Student: The target is Sigma 54 modulation protein/ribosomal protein S30EA from Streptosporangium.

Target sequence: MADTGDEQADVLSERLTLGTGFTEDERPEIVERFTALGKRLRSHPPDSVDLRLSIKNRGRAEQKVTLECRLAGVEPLVATSTEPELSSALTEVREDLIQQLDKLKTRRDPRHDRPHRP

Starting minibinder sequence: DSELERRVNEFFDEIDDNLDRIYFRMARAYQRRGISRRRFYRFRRRFRDAIRRLYRLRFRFERLV

Backbone model:
């Protein structure tokens, strides 16, 4: 195996859009924080994944972070956080979205053992 | 057309803002102990579900407009 210090695939750096309230110079840190989310998304074709991260009232009492995940053939997944500390808010939306992805895989159509129940 | 797209986006932004206003009113009531932790957690779960439904609907409208 290659031992070059090259990373695991970092699909988030290509598929994460920083929306309102974030700047591109923040991208490396945000991608790093979302490593676990990126790992959960590896089972999806990269072109089928679109992530959008945005924030309202950054640095204020009514701050709200929103992370939207669009996957081909699936309804959009959305996580929000109103934690006042940005790092906590990013952690919360990451964990919430990971939970939604895990739930989606558990509820996936079980076409290999049972098709549909009436 | 792009003007309709803008107006649709503004409509969804307004709904999202109204939901945020409701949330922070409830959060303030919780901070002042005007509602229990259990009631606030139940509300927070419903609020998050409402946000998810809003984004699903927004996505569907983007495909139509």
């Amino acid at each position: 195996m290659a031992d070059t210090g090259d990373e695991q695939a970092d699909v988030l750096s290509e598929r994460l859009t920083l929306g309102t309230g974030f700047t591109e110079d923040e991208r490396p840190e945000i991608v790093e924080r979302f490593t676990a989310l990126g790992k959960r998304l590896r089972s999806h074709p990269p072109d089928s994944v679109d992530l959008r991260l945005s924030i309202k009232n950054r640095g204020r009492a009514e701050q709200k972070v929103t992370l939207e995940c669009r996957l081909a053939g699936v309804e959009p997944l959305v996580a929000t956080s109103t934690e006042p500390e940005l790092s906590s808010a990013l952690t919360e939306v990451r964990e919430d979205l990971i939970q939604q992805l895990d739930k989606l895989k558990t509820r996936r159509d079980p076409r290999h053992d049972r098709p549909h129940r009436p | 057309d792009s003007e309709l797209e803008r107006r649709v986006n503004e409509f969804f932004d307004e709904i999202d803002d109204n939901l945020d206003r409701i949330y922070f009113r409830m959060a303030r009531a919780y901070q002042r102990r005007g509602i229990s932790r259990r009631r606030f957690y139940r509300f927070r779960r419903r609020f998050r579900d409402a946000i998810r439904r809003l984004y699903r609907l927004r996505f569907r409208f983007e495909r139509l407009v």

Tutor: All the structures and binding effects we discuss are computed predictions, not measurements.

Student: What does D16N/R52Y do to the binder?

Tutor: In the starting design, our first parent, D16 forms salt bridges with target K56 and K64, while R52 rests on target V78 and pairs with D96. Predicted binding is greatly reduced. Y52 still meets V78 and binder R48 picks up D96, but N16 has no steady partner. Lost charge pairing is a likely cause, and the parent stays.

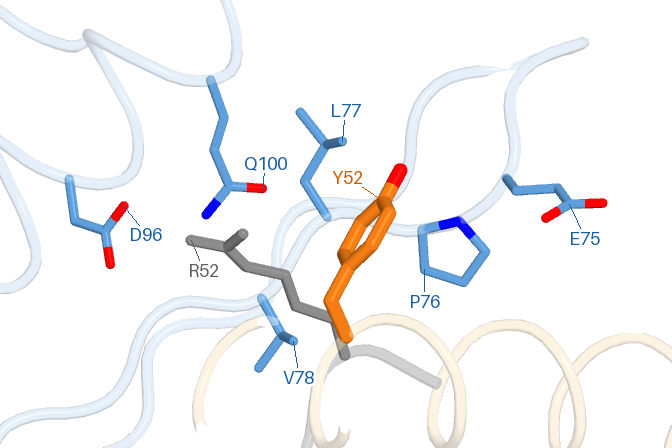
R52Y near target V78, D96 and Q100, with the old side chain gray, the new one orange and target residues blue. In every panel, a dashed line is a polar contact in that particular model; the discussion ignores those that don't recur across predictions.

Student: What about F24V/R56V?

Tutor: Binder F24 lies against target E62 and T82, and binder R56 forms a salt bridge with target E75. This design is a far poorer predicted binder. V24 reaches E62 but not T82, and V56 only grazes E75 and P76. Valine may be too short to cover these surfaces, though the two effects cannot be separated.

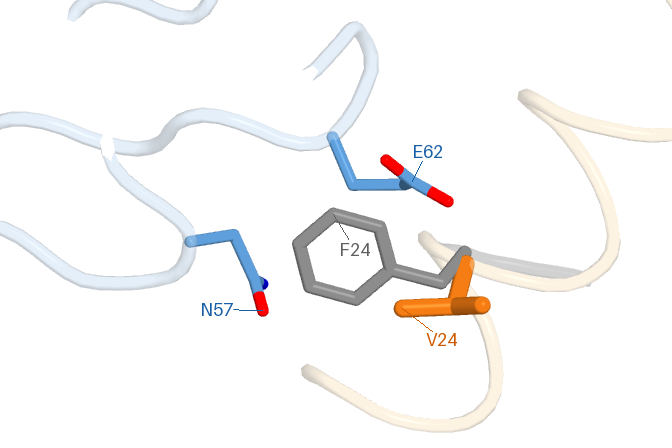
F24V near target N57 and E62, with the old binder laid onto the new pose.

Student: And R44K/R48K?

Tutor: Both binder arginines pair with E92 on a target helix. The mutations are predicted to be tolerated, and the parent is kept. K48 holds the salt bridge, while K44 hardly reaches E92. A positive charge at 48 may be enough to satisfy that glutamate.

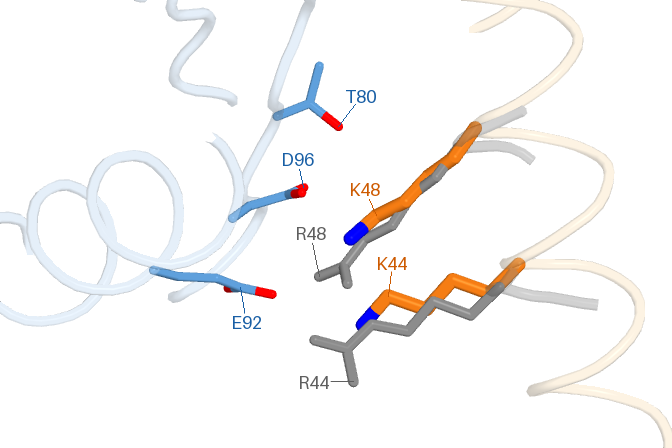
R44K and R48K with target T80, E92 and D96.

Student: How does D16N/F59H fare?

Tutor: Binder D16 pairs with target K56 and K64, and F59 sits against target R70 and P76. The pair is predicted to be highly damaging, and the binder has no reliable placement, so there are no new contacts to interpret. Removing a charge and making a ring smaller and more polar may weaken separate patches at once.

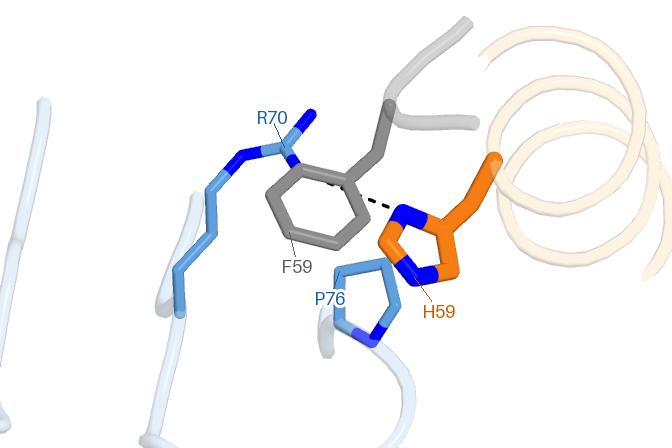
F59H with target R70 and P76.

Student: What happens with F24R/Y55M?

Tutor: Binder F24 contacts target E62 and T82, and Y55 lies across T66, E68 and V78 on the target's strands. Predicted binding is sharply reduced, with no dependable bound arrangement. Flexible chains may be poor substitutes for broad, flat rings, but either mutation could be responsible.

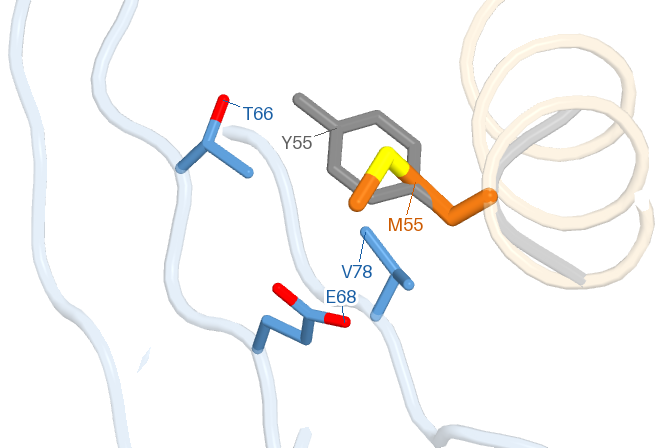
Y55M with target T66, E68 and V78.

Student: And F24N/I51D?

Tutor: Binder F24 again starts on target E62 and T82, while I51 touches target V78. This is a much poorer predicted binder, and where it sits is uncertain. Both mutations replace hydrophobic side chains with polar ones, and burying an aspartate beside a valine would probably be costly.

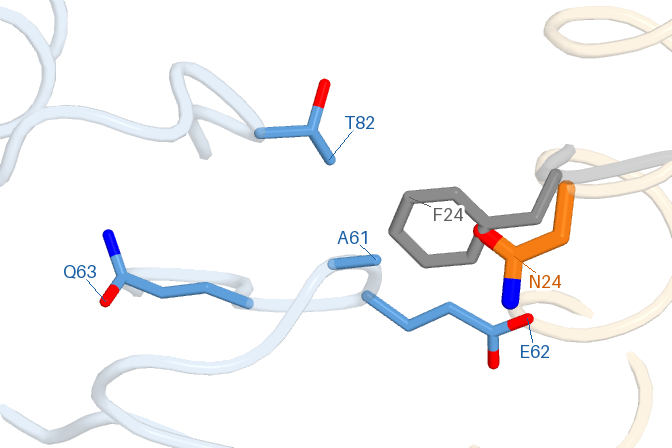
F24N near target E62, Q63 and T82, with the variant laid onto the parent's pose.

Student: What does I51P/R52I do?

Tutor: Both binder residues lean on target V78, and R52 also pairs with target D96. The mutations are predicted to diminish binding greatly. P51 makes no lasting contact, and I52 only brushes V78. Besides that lost packing, proline lacks a backbone amide hydrogen and may distort the binder's second helix.

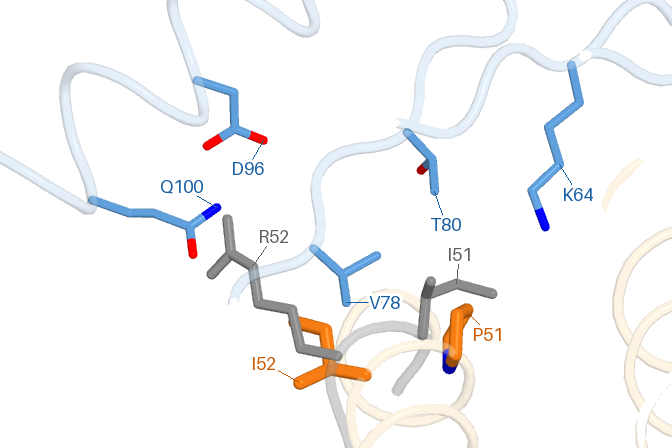
I51P and R52I with target V78, T80 and D96.

Student: How about L19I/F59W?

Tutor: Binder L19, in the first helix, has no steady target contact, and F59, in the second, meets target R70 and P76. Predicted binding is improved, and this design becomes the parent. W59 keeps those partners and extends to V74 and E75 in the target's loop, while I19 still has none. Elsewhere, binder F47 now touches target T82, and binder R48 and I51 reach target T80. The larger ring plausibly helps by covering more of the loop, although I19 could contribute indirectly.

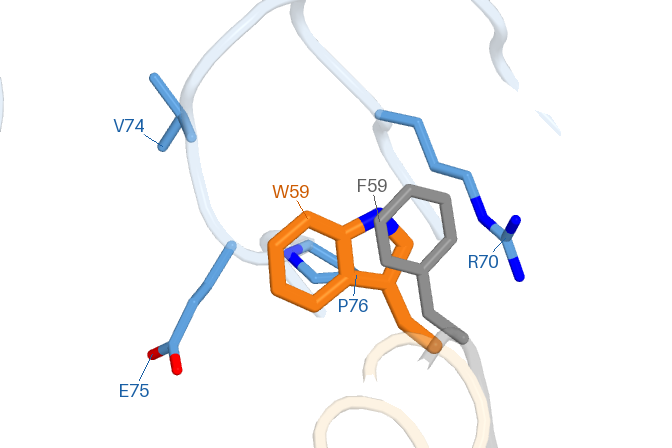
F59W with target R70, V74, E75 and P76.

Student: What does F47I/I51A do to that parent?

Tutor: Binder F47 rests on target T82, and I51 on target T80. The change is predicted to be very damaging. Neither smaller residue keeps a steady contact, and other contacts shift, with binder Y55 leaving target T66 and gaining a hydrogen bond to E68. Bulk here seems necessary to reach the threonines and seat the helix.

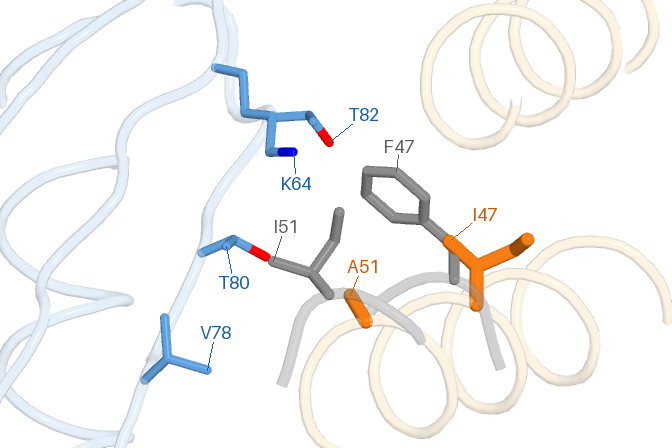
F47I and I51A with target V78, T80 and T82.

Student: And S2T/D16E?

Tutor: Binder S2 has no stable contact with the target, and D16 bridges target K56 and K64. This design is a better predicted binder and takes over as parent. T2 also has no partner, and E16 pairs with K64 alone. The longer acid might meet that lysine more comfortably, but the contacts do not explain the gain.

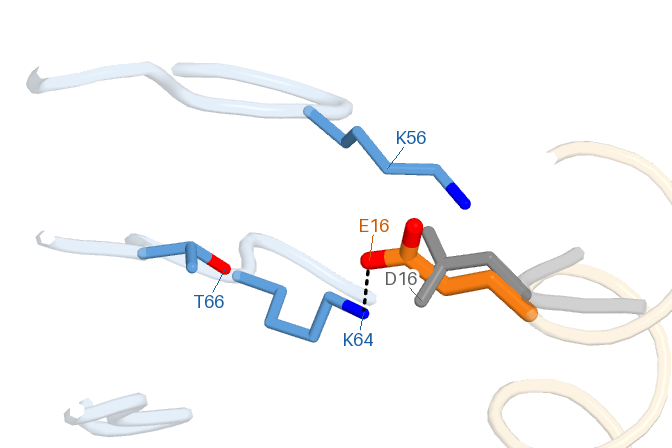
D16E with target K56, K64 and T66.

Student: What comes of N18R/R56L?

Tutor: Binder N18 makes no steady target contact. Binder R56 now lies against target E75 and hydrogen bonds to the backbone of P76. Predicted binding is essentially unchanged, so the parent stays. R18 finds no partner, and L56 nestles against E75 and P76. That packing may make up for the lost hydrogen bond.

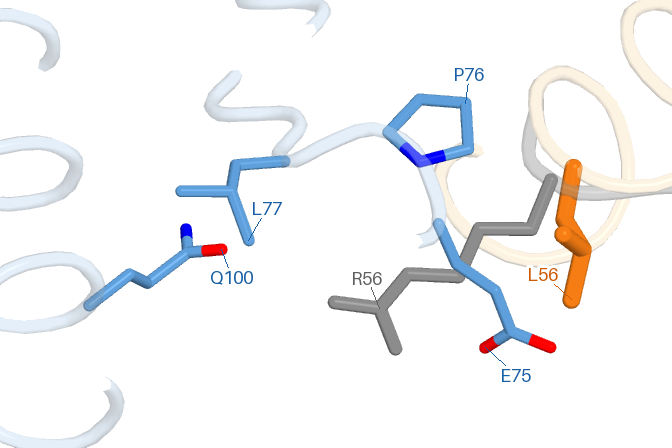
R56L with target E75, P76 and L77.

Student: What about E16D/W59F?

Tutor: Binder E16 pairs with target K64, and W59 covers target R70, E75 and P76. Restoring the starting residues is predicted to diminish binding. D16 regains target K56, but F59 misses E75. Binder F47 also loses target T82, and binder R56 loses its backbone hydrogen bond. This suggests that E16, W59 or both matter to the earlier gains.

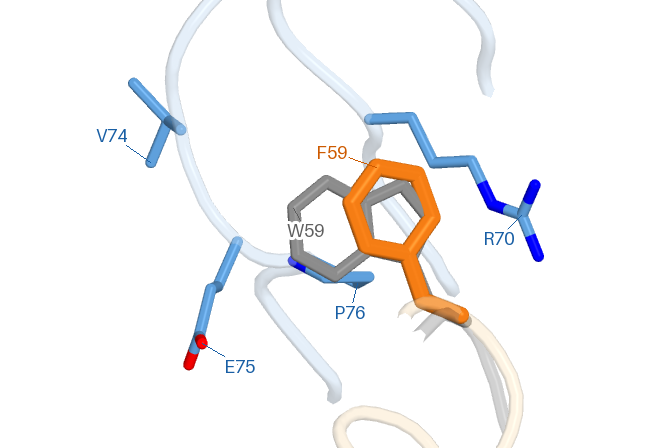
W59F with target R70, V74, E75 and P76.

Student: How does T2S/Y55W turn out?

Tutor: Binder T2 has no steady partner, and Y55 spans target T66, E68 and V78. The pair is predicted to be tolerated, without displacing the parent. W55 covers the same residues, and S2 remains out of steady contact. A large aromatic face at 55 seems to matter more than tyrosine's hydroxyl.

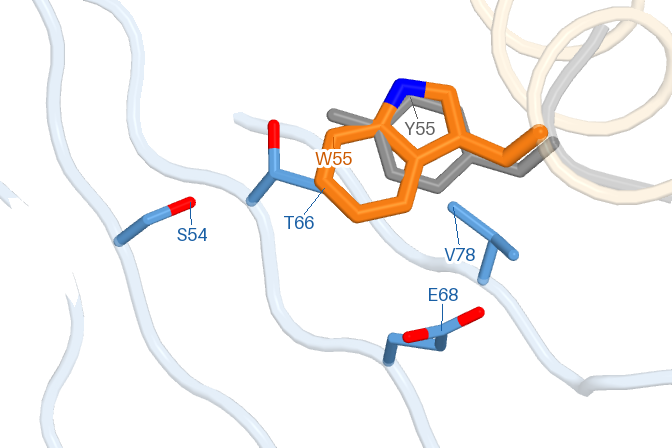
Y55W with target S54, T66, E68 and V78.

Student: And D17N/R56I?

Tutor: Binder D17 forms a salt bridge with target K56, while binder R56 contacts target E75 and the P76 backbone. Predicted binding is about the same, and the parent is retained. N17 hydrogen bonds to the lysine, I56 lies against E75, and binder F47 replaces I51 on target T80. A neutral polar group can apparently stand in for the acid at 17.

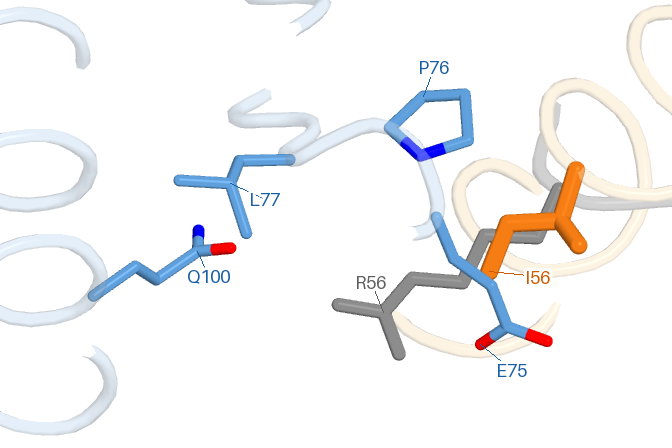
R56I with target E75, P76 and L77.

Student: What does E16D/D17L do?

Tutor: Binder E16 pairs with target K64, and D17 with target K56. The result is a far poorer predicted binder. D16 reaches both lysines, but L17 holds no contact, and binder R56 loses its hydrogen bond to target P76. Unlike asparagine, leucine offers lysine no polar partner, which may add to any cost of shortening E16.

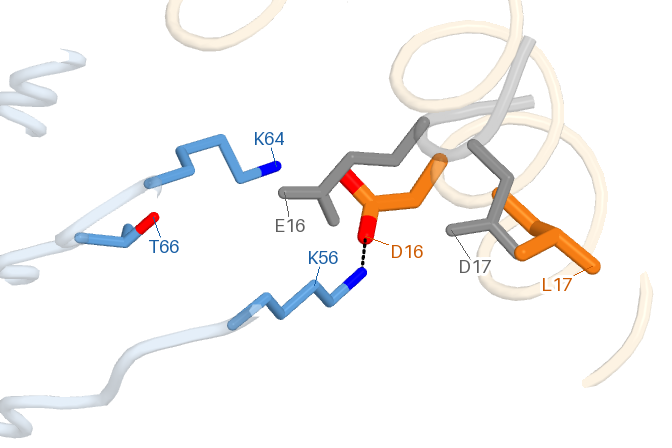
E16D and D17L with target K56, K64 and T66.

Student: What about E16K/R28W?

Tutor: Binder E16 pairs with target K64, and binder R28 with target E62. The mutations are predicted to be severely damaging, and no trustworthy pose emerges. A lysine at 16 would probably repel the target's lysines, and tryptophan cannot replace arginine's salt bridge. The parent stays.

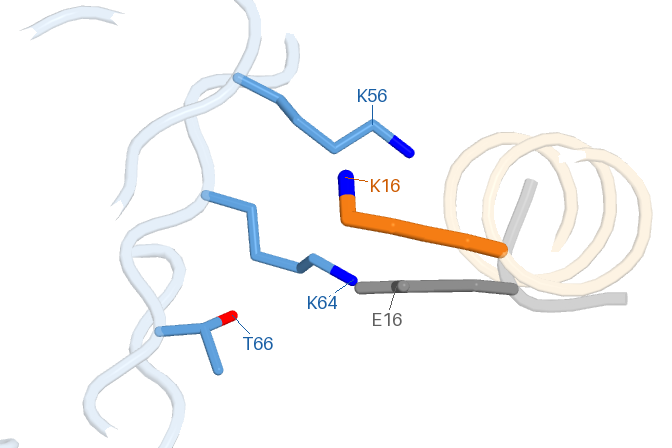
E16K near target K56, K64 and T66, with the variant laid onto the parent's pose.

Student: Which design is best overall?

Tutor: The best predicted binder carries S2T/D16E/L19I/F59W relative to the start, and its interface is modelled with confidence.

Final sequence: DTELERRVNEFFDEIEDNIDRIYFRMARAYQRRGISRRRFYRFRRRFRDAIRRLYRLRWRFERLV

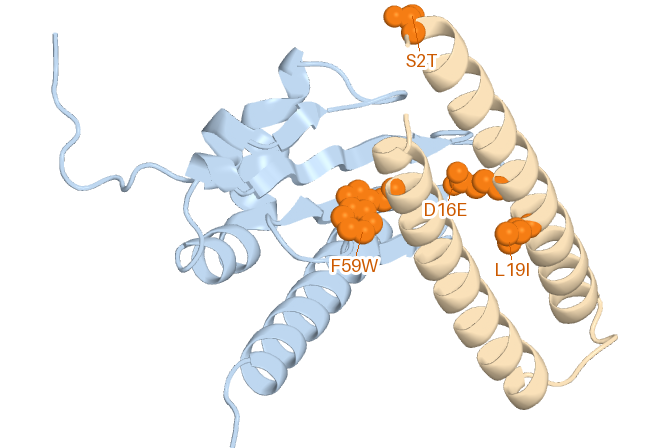
The final complex, with the target pale blue, the binder pale orange and side chains that differ from the start as orange spheres.

Student: So what does this target want from a binder?

Tutor: On the binder's first helix, the predictions favor an acidic patch, E16, D17 and D20, facing target K56 and K64, with asparagine acceptable at 17. Further along, binder Y23 and F24 lay their rings against target T82, and binder R28 pairs with target E62.

On the second helix, they favor bulky hydrophobic residues at 47 and 51 against target T82 and T80, a positive charge at 48 for target E92, and a side chain at 52 that reaches target V78. Tyrosine or tryptophan suits 55, over the target's strands, and tryptophan appears best at 59, against target R70, E75 and P76. Position 56 accepts arginine, leucine or isoleucine. Binder R60 and E62 pair with target E75 and R70 respectively, though, like D20 and Y23, they are never varied.

The predictions disfavor designs with a neutral or positive residue at 16, leucine at 17, small or nonaromatic replacements for the interface rings, or alanine, aspartate or proline at 51. Since every design changes two residues together, each of these single-position preferences remains an inference.